A phenylalanine carried on a loop marked one edge of the binding site on ribosomal RNA large subunit methyltransferase H from Flavobacteriales. Beside it lay a largely hydrophobic helical surface with polar and charged residues around its rim. All structures and outcomes described here were predicted by a model, and none was tested experimentally.

Target sequence: MNHFVKYKLIVVGKTGNKNFENLNSNYVNRIDNLVKFEVIEIIPKKNLKNNTQVKIDHECNLILGRIRSDEIVIILDDKAKNPSSTEFSNFIKNLSIYKRKNIVFVVGGHMGFNKKVKERADHKISFSKMTFNHKMIRLFFLEQFYRAITIIKNHPYHNE

Starting binder sequence: MSILDQFARFANHLEDDLLDAWLKAFRDLAKDDDDGDSGDNQEMIRAILALLEKVKRRRRRKQ

The binder had 63 residues and three helices. Helix 2 lay along the target, with its Trp22 against target Leu23, Tyr27, Leu139 and Phe140, while helices 1 and 3 reached the loop phenylalanine, Phe132. Each trial edited the baseline, the best design up to that point.

Trial 1 combined Glu15Pro and Ile48Arg, and the predicted effect was positive. In the binder's first loop, proline gave up a salt bridge to target Arg30 and only grazed Arg30 and Tyr157. On helix 3, isoleucine had brushed target Met136 and Phe140, whereas arginine packed on Phe132. Arginine's long side chain can lie against an aromatic ring, and proline may have stiffened the loop, but their contributions were not separated. Both entered the baseline.

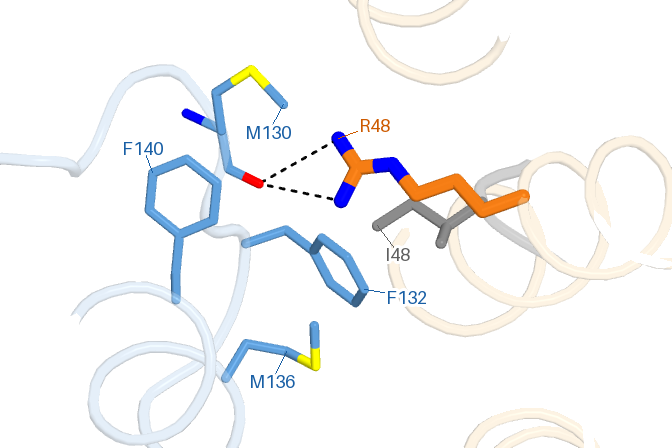
Ile48Arg near target Phe132, Met136 and Phe140, with the old side chain gray, the new one orange and target residues blue. Dashes in these pictures mark polar contacts in a single prediction; only those that persist from model to model count as bonds in the text.

In trial 2, Phe10Trp and Leu14Asn made the binder less likely to bind, by the model. On helix 1, tryptophan kept the contact with target Glu143, hydrogen-bonded to it and reached Met130 and Phe140. Loop residue 14 exchanged faint contacts with target Tyr27 and Tyr157 for a hydrogen bond to Tyr157. These added contacts did not explain the decline, and the baseline stood.

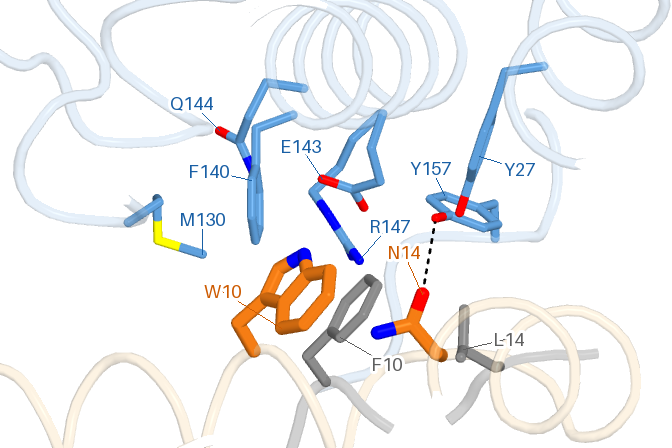
Phe10Trp and Leu14Asn with target Met130, Phe140, Glu143 and Tyr157.

Trial 3 introduced Asn41Lys and Gln42Lys on helix 3, with a neutral predicted effect. Residue 41 went from grazing target Phe132 to resting on Asn133, while residue 42 had no lasting target contact in either form. The added charge seemed tolerable at this edge, but neither edit was kept.

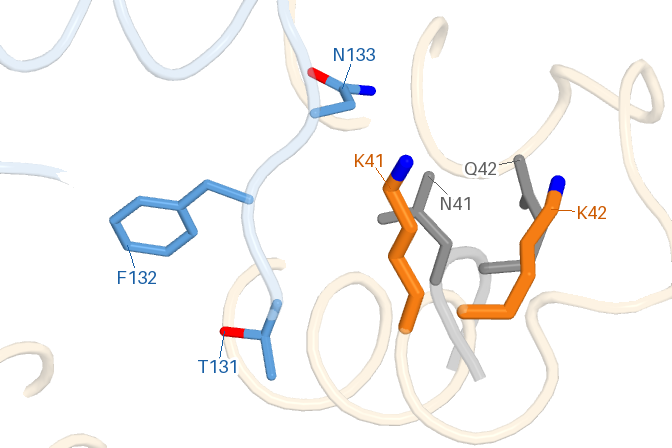
Asn41Lys and Gln42Lys beside target Phe132 and Asn133.

For Leu18Lys and Leu29Arg, both on helix 2, the predicted effect in trial 4 was strongly negative. Leu18 had packed on target Asn26, Tyr27 and Arg30. Lysine touched Tyr27 and Tyr146 but brought a positive charge close to Arg30, a plausible source of repulsion. Arg29 kept leucine's contact with target Phe20 and added Asn17. The binder shifted, its Trp22 lost target Tyr27, and the pair was discarded.

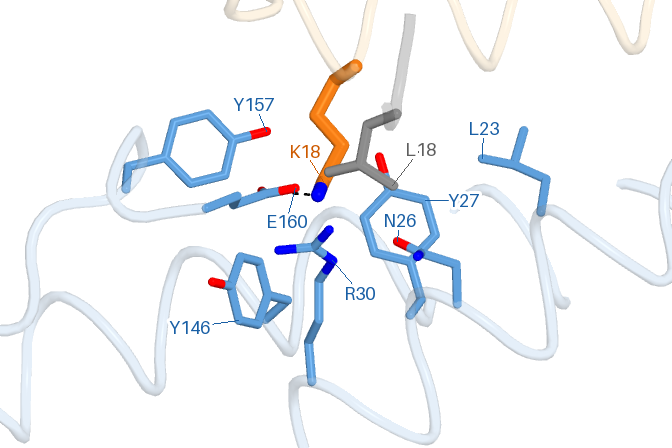
Leu18Lys among target Asn26, Tyr27, Arg30 and Tyr146.

Phe26Met and Asn41Gln, in trial 5, left the binder about as likely to bind, by the model. Methionine on helix 2 packed on target Met136 as phenylalanine had, suggesting that either hydrophobic side chain could serve. The longer amide of Gln41 turned a faint contact with target Phe132 into a hydrogen bond to its backbone. The baseline was unchanged.

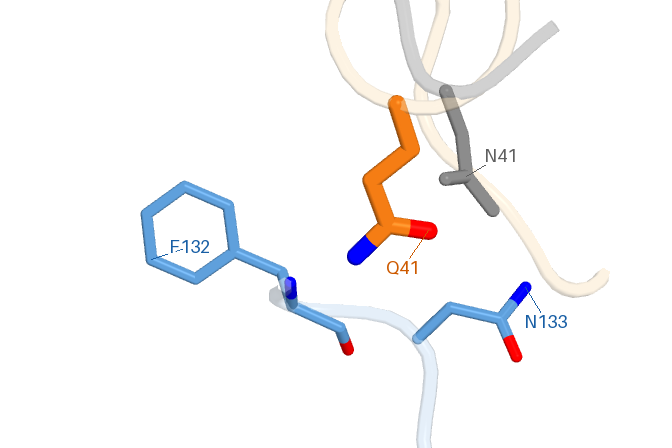
Asn41Gln next to target Phe132 and Asn133.

Trial 6 paired Arg9Glu with Leu18Arg, and the predicted effect was negative. Residue 9, on helix 1, lost a marginal contact with target Glu160. Arg18 hydrogen-bonded to the backbone of target Tyr157 but gave up leucine's packing on Asn26 and Tyr27. It remained against target Arg30, so like charges may again have been the cost. Neither edit was retained.

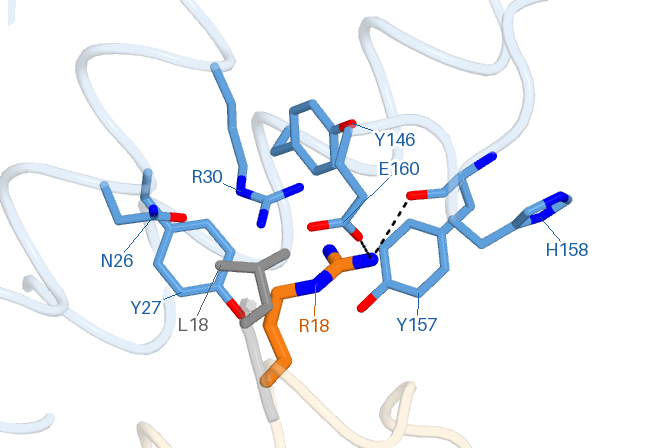
Leu18Arg with target Tyr27, Arg30 and Tyr157.

When trial 7 combined Arg9Glu with Asn41Ser, the predicted effect was negligible. Glu9 again had no stable target contact, and the short Ser41 only skimmed target Phe132 and Asn133. The baseline stayed, but the apparent tolerance of Arg9Glu pointed to Leu18Arg as the likelier liability in trial 6.

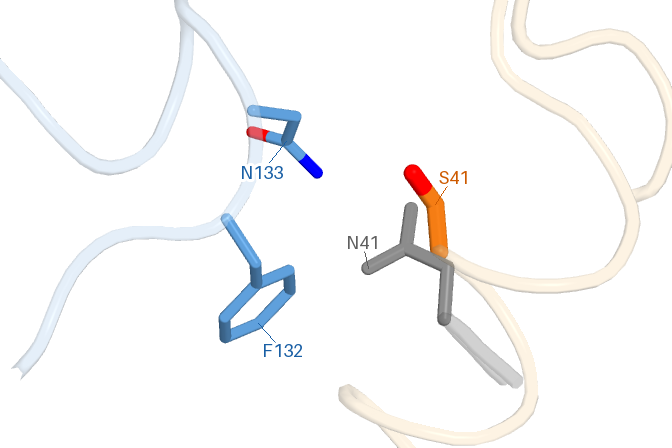
Asn41Ser beside target Phe132 and Asn133.

Trial 8 tested Gln6Trp and Leu29Tyr, which made little predicted difference. On helix 1, tryptophan reached target Met130 and Phe140 where glutamine had made no consistent contact. Tyr29 preserved packing on target Phe20 and hydrogen-bonded to Asn133. Binder Leu18, Ala21 and Asp28 each lost a contact, possibly offsetting these gains, and the edits were not adopted.

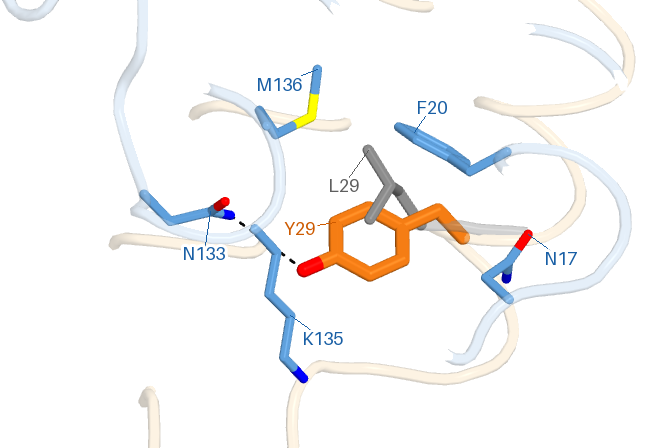
Leu29Tyr near target Phe20 and Asn133.

With Ala21Glu and Lys24Arg on helix 2, the predicted effect in trial 9 was neutral. Residue 21 traded nonpolar packing on target Leu23 for packing and a hydrogen bond at Asn26, apparently an even exchange. Arginine rested on target Asn19 as lysine had. The baseline was retained.

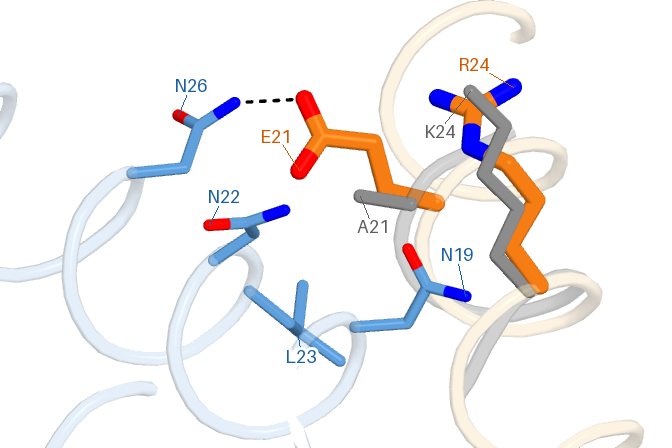
Ala21Glu and Lys24Arg with target Asn19, Leu23 and Asn26.

In trial 10, Ala21Val together with Asn41Gln made the binder more likely to bind, by the model. Valine kept alanine's contact with target Leu23 while offering more hydrophobic surface. Gln41 packed on target Phe132, which asparagine had only grazed, and binder Phe7 gained target Met130 and Phe140. Asn41Gln had brought no gain in trial 5, hinting at a role for valine, although neither edit was tested alone. Both were carried forward.

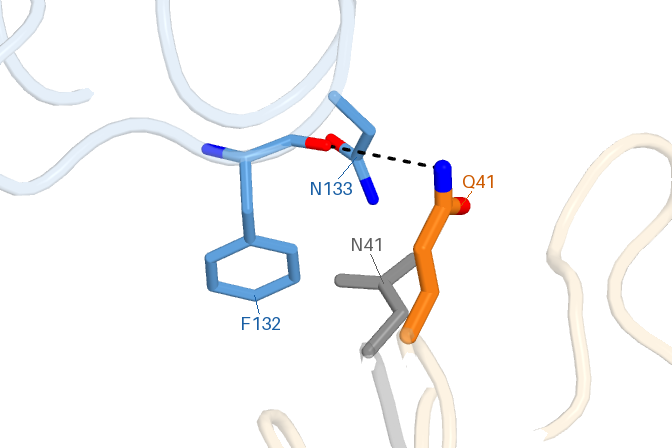
Asn41Gln alongside target Phe132 and Asn133.

Trial 11 added Asp28Ser and Ile45Tyr, with a positive predicted effect. On helix 2, serine preserved aspartate's packing and hydrogen bond at target Asn19 and also bonded to Asn17. On helix 3, tyrosine packed on target Phe132 as isoleucine had and added a hydrogen bond to Asn133. Both new hydroxyls thus found asparagine partners, which may have outweighed losses elsewhere, including the salt bridge from binder Asp34 to target Lys135. This design became the baseline.

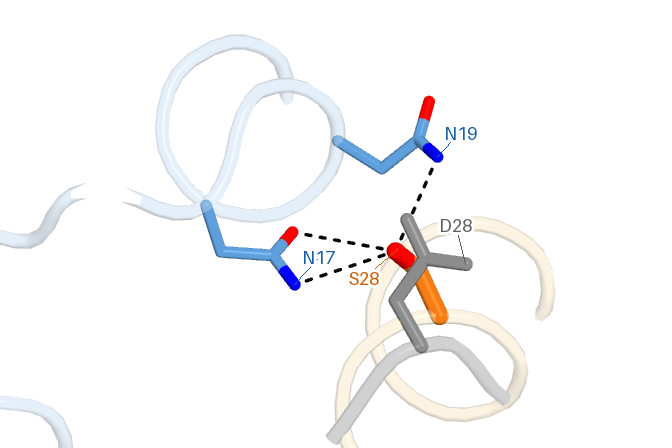
Asp28Ser with target Asn17 and Asn19.

Gln6Arg and Pro15Met followed in trial 12 and left the binder much less likely to bind, by the model. Gln6 had by now settled on target Met130, but arginine lay against the like-charged Lys129 instead. Binder Phe7 also lost Met130. Met15 packed on target Tyr157 as proline had, though without its rigidity. Repulsion, a looser loop or both could have been responsible, and the edits were dropped.

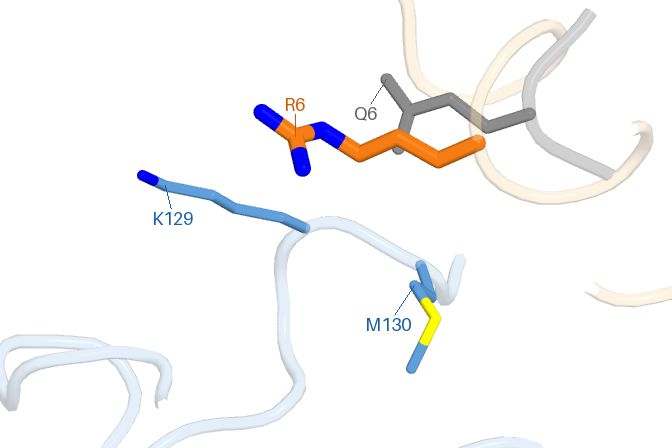
Gln6Arg near target Lys129 and Met130.

Trial 13 placed Ile3Glu and Phe7Lys on helix 1, and the predicted effect was negative. Glutamate kept isoleucine's contact with target Met130, but lysine lost phenylalanine's packing on Met130 and Phe140 and found no steady partner. Binder Phe10 and Trp22 also lost target Phe140, suggesting that this hydrophobic cluster accommodated charge poorly. The baseline stood.

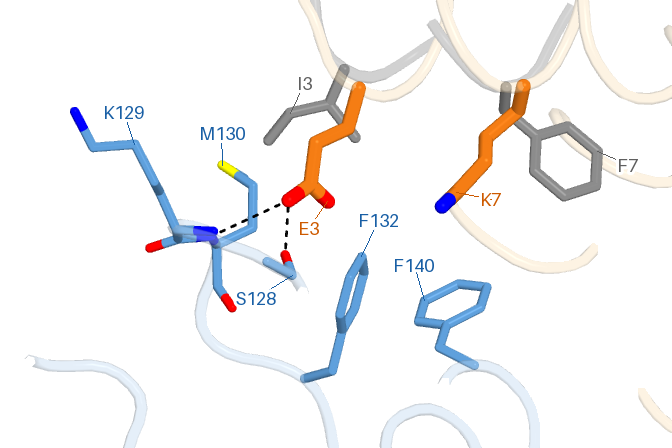
Ile3Glu and Phe7Lys with target Met130, Phe132 and Phe140.

The predicted effect of Phe10Met and Ala25Val in trial 14 was strongly negative. Methionine held target Glu143 but lost the ring's contact with Phe140. On helix 2, valine kept alanine's contact with target Leu23 and added Asn19, while binder Ser28 lost its hydrogen bond to target Asn17 and its packing on Asn19. Lost aromatic packing or crowding by valine were possible causes. Neither edit was kept.

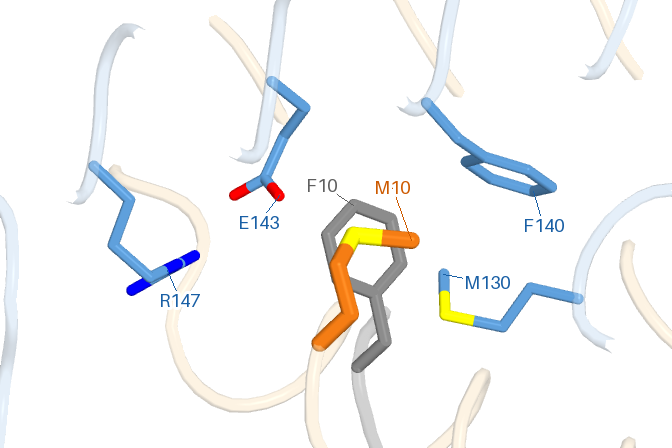
Phe10Met near target Phe140 and Glu143.

In trial 15, Phe7Ile and Asp35Tyr made binding far less likely, by the model. Isoleucine retained target Phe140 but not Met130, and binder Phe10 and Trp22 again lost Phe140. In the binder's second loop, Asp35 had hydrogen-bonded to target Asn17 and formed a salt bridge with Lys135, whereas the uncharged tyrosine made no lasting contact. Either loss could have contributed, and the pair was discarded.

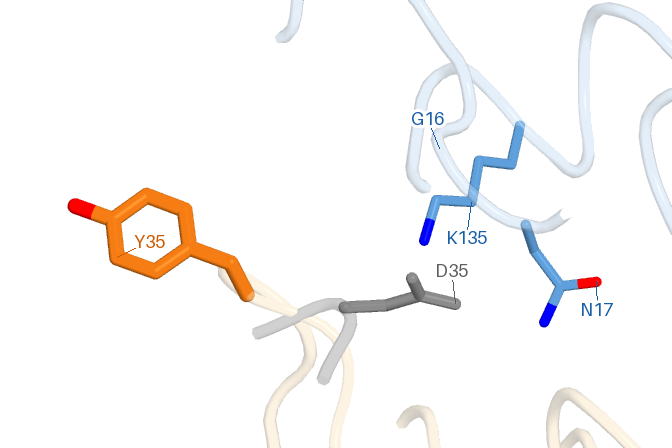
Asp35Tyr with target Asn17 and Lys135.

Trial 16 made two loop edits, Leu14Phe and Asp32Ser, and their predicted effect was strongly negative. Phenylalanine packed on target Tyr157, where leucine had only brushed Tyr27 and Tyr157. Residue 32 made no stable target contact before or after. Helix 1 contacts rearranged, with binder Phe7 losing target Met130, but the contacts did not clearly account for so large a decline. The baseline was kept.

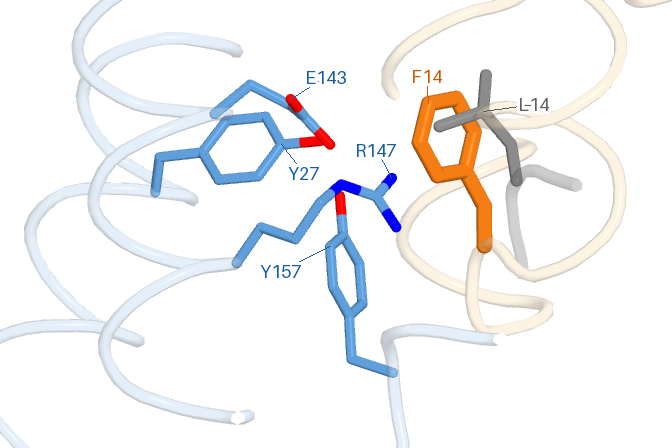
Leu14Phe near target Tyr27 and Tyr157.

The best design was therefore that of trial 11, carrying Glu15Pro, Ala21Val, Asp28Ser, Asn41Gln, Ile45Tyr and Ile48Arg. It was far more likely to bind than the starting design, by the model, and its interface was predicted with confidence.

Final binder sequence: MSILDQFARFANHLPDDLLDVWLKAFRSLAKDDDDGDSGDQQEMYRARLALLEKVKRRRRRKQ

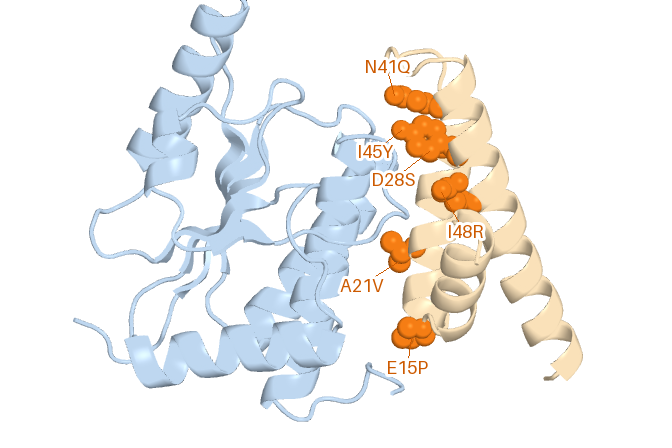
The final complex, with the target pale blue, the binder pale orange and side chains that differ from the start as orange spheres.

Because edits came in pairs, preferences at single positions remained inferences. The predictions favored a hydrophobic center, with binder Phe7 and Phe10 on target Phe140 and Trp22, which was never varied, against target Leu23, Tyr27, Leu139 and Phe140. They also favored leucine at binder position 18, beside target Tyr27 and Arg30, and small nonpolar residues facing target Leu23, namely Val21 and Ala25. Target Phe132 was covered by binder Met44, Tyr45 and Arg48. At the rim, the favored design placed hydroxyls at binder positions 28 and 45 against target Asn17, Asn19 and Asn133, acids at 17 opposite target Arg30 and at 35 and 37 opposite target Lys135, and proline at 15 against target Tyr157.

The predictions disfavored designs that put positive charge near target Arg30 or Lys129, replaced binder Phe7, Phe10 or Leu14, or removed the acid at binder position 35. Extra contacts alone did not reliably make binding more likely, by the model.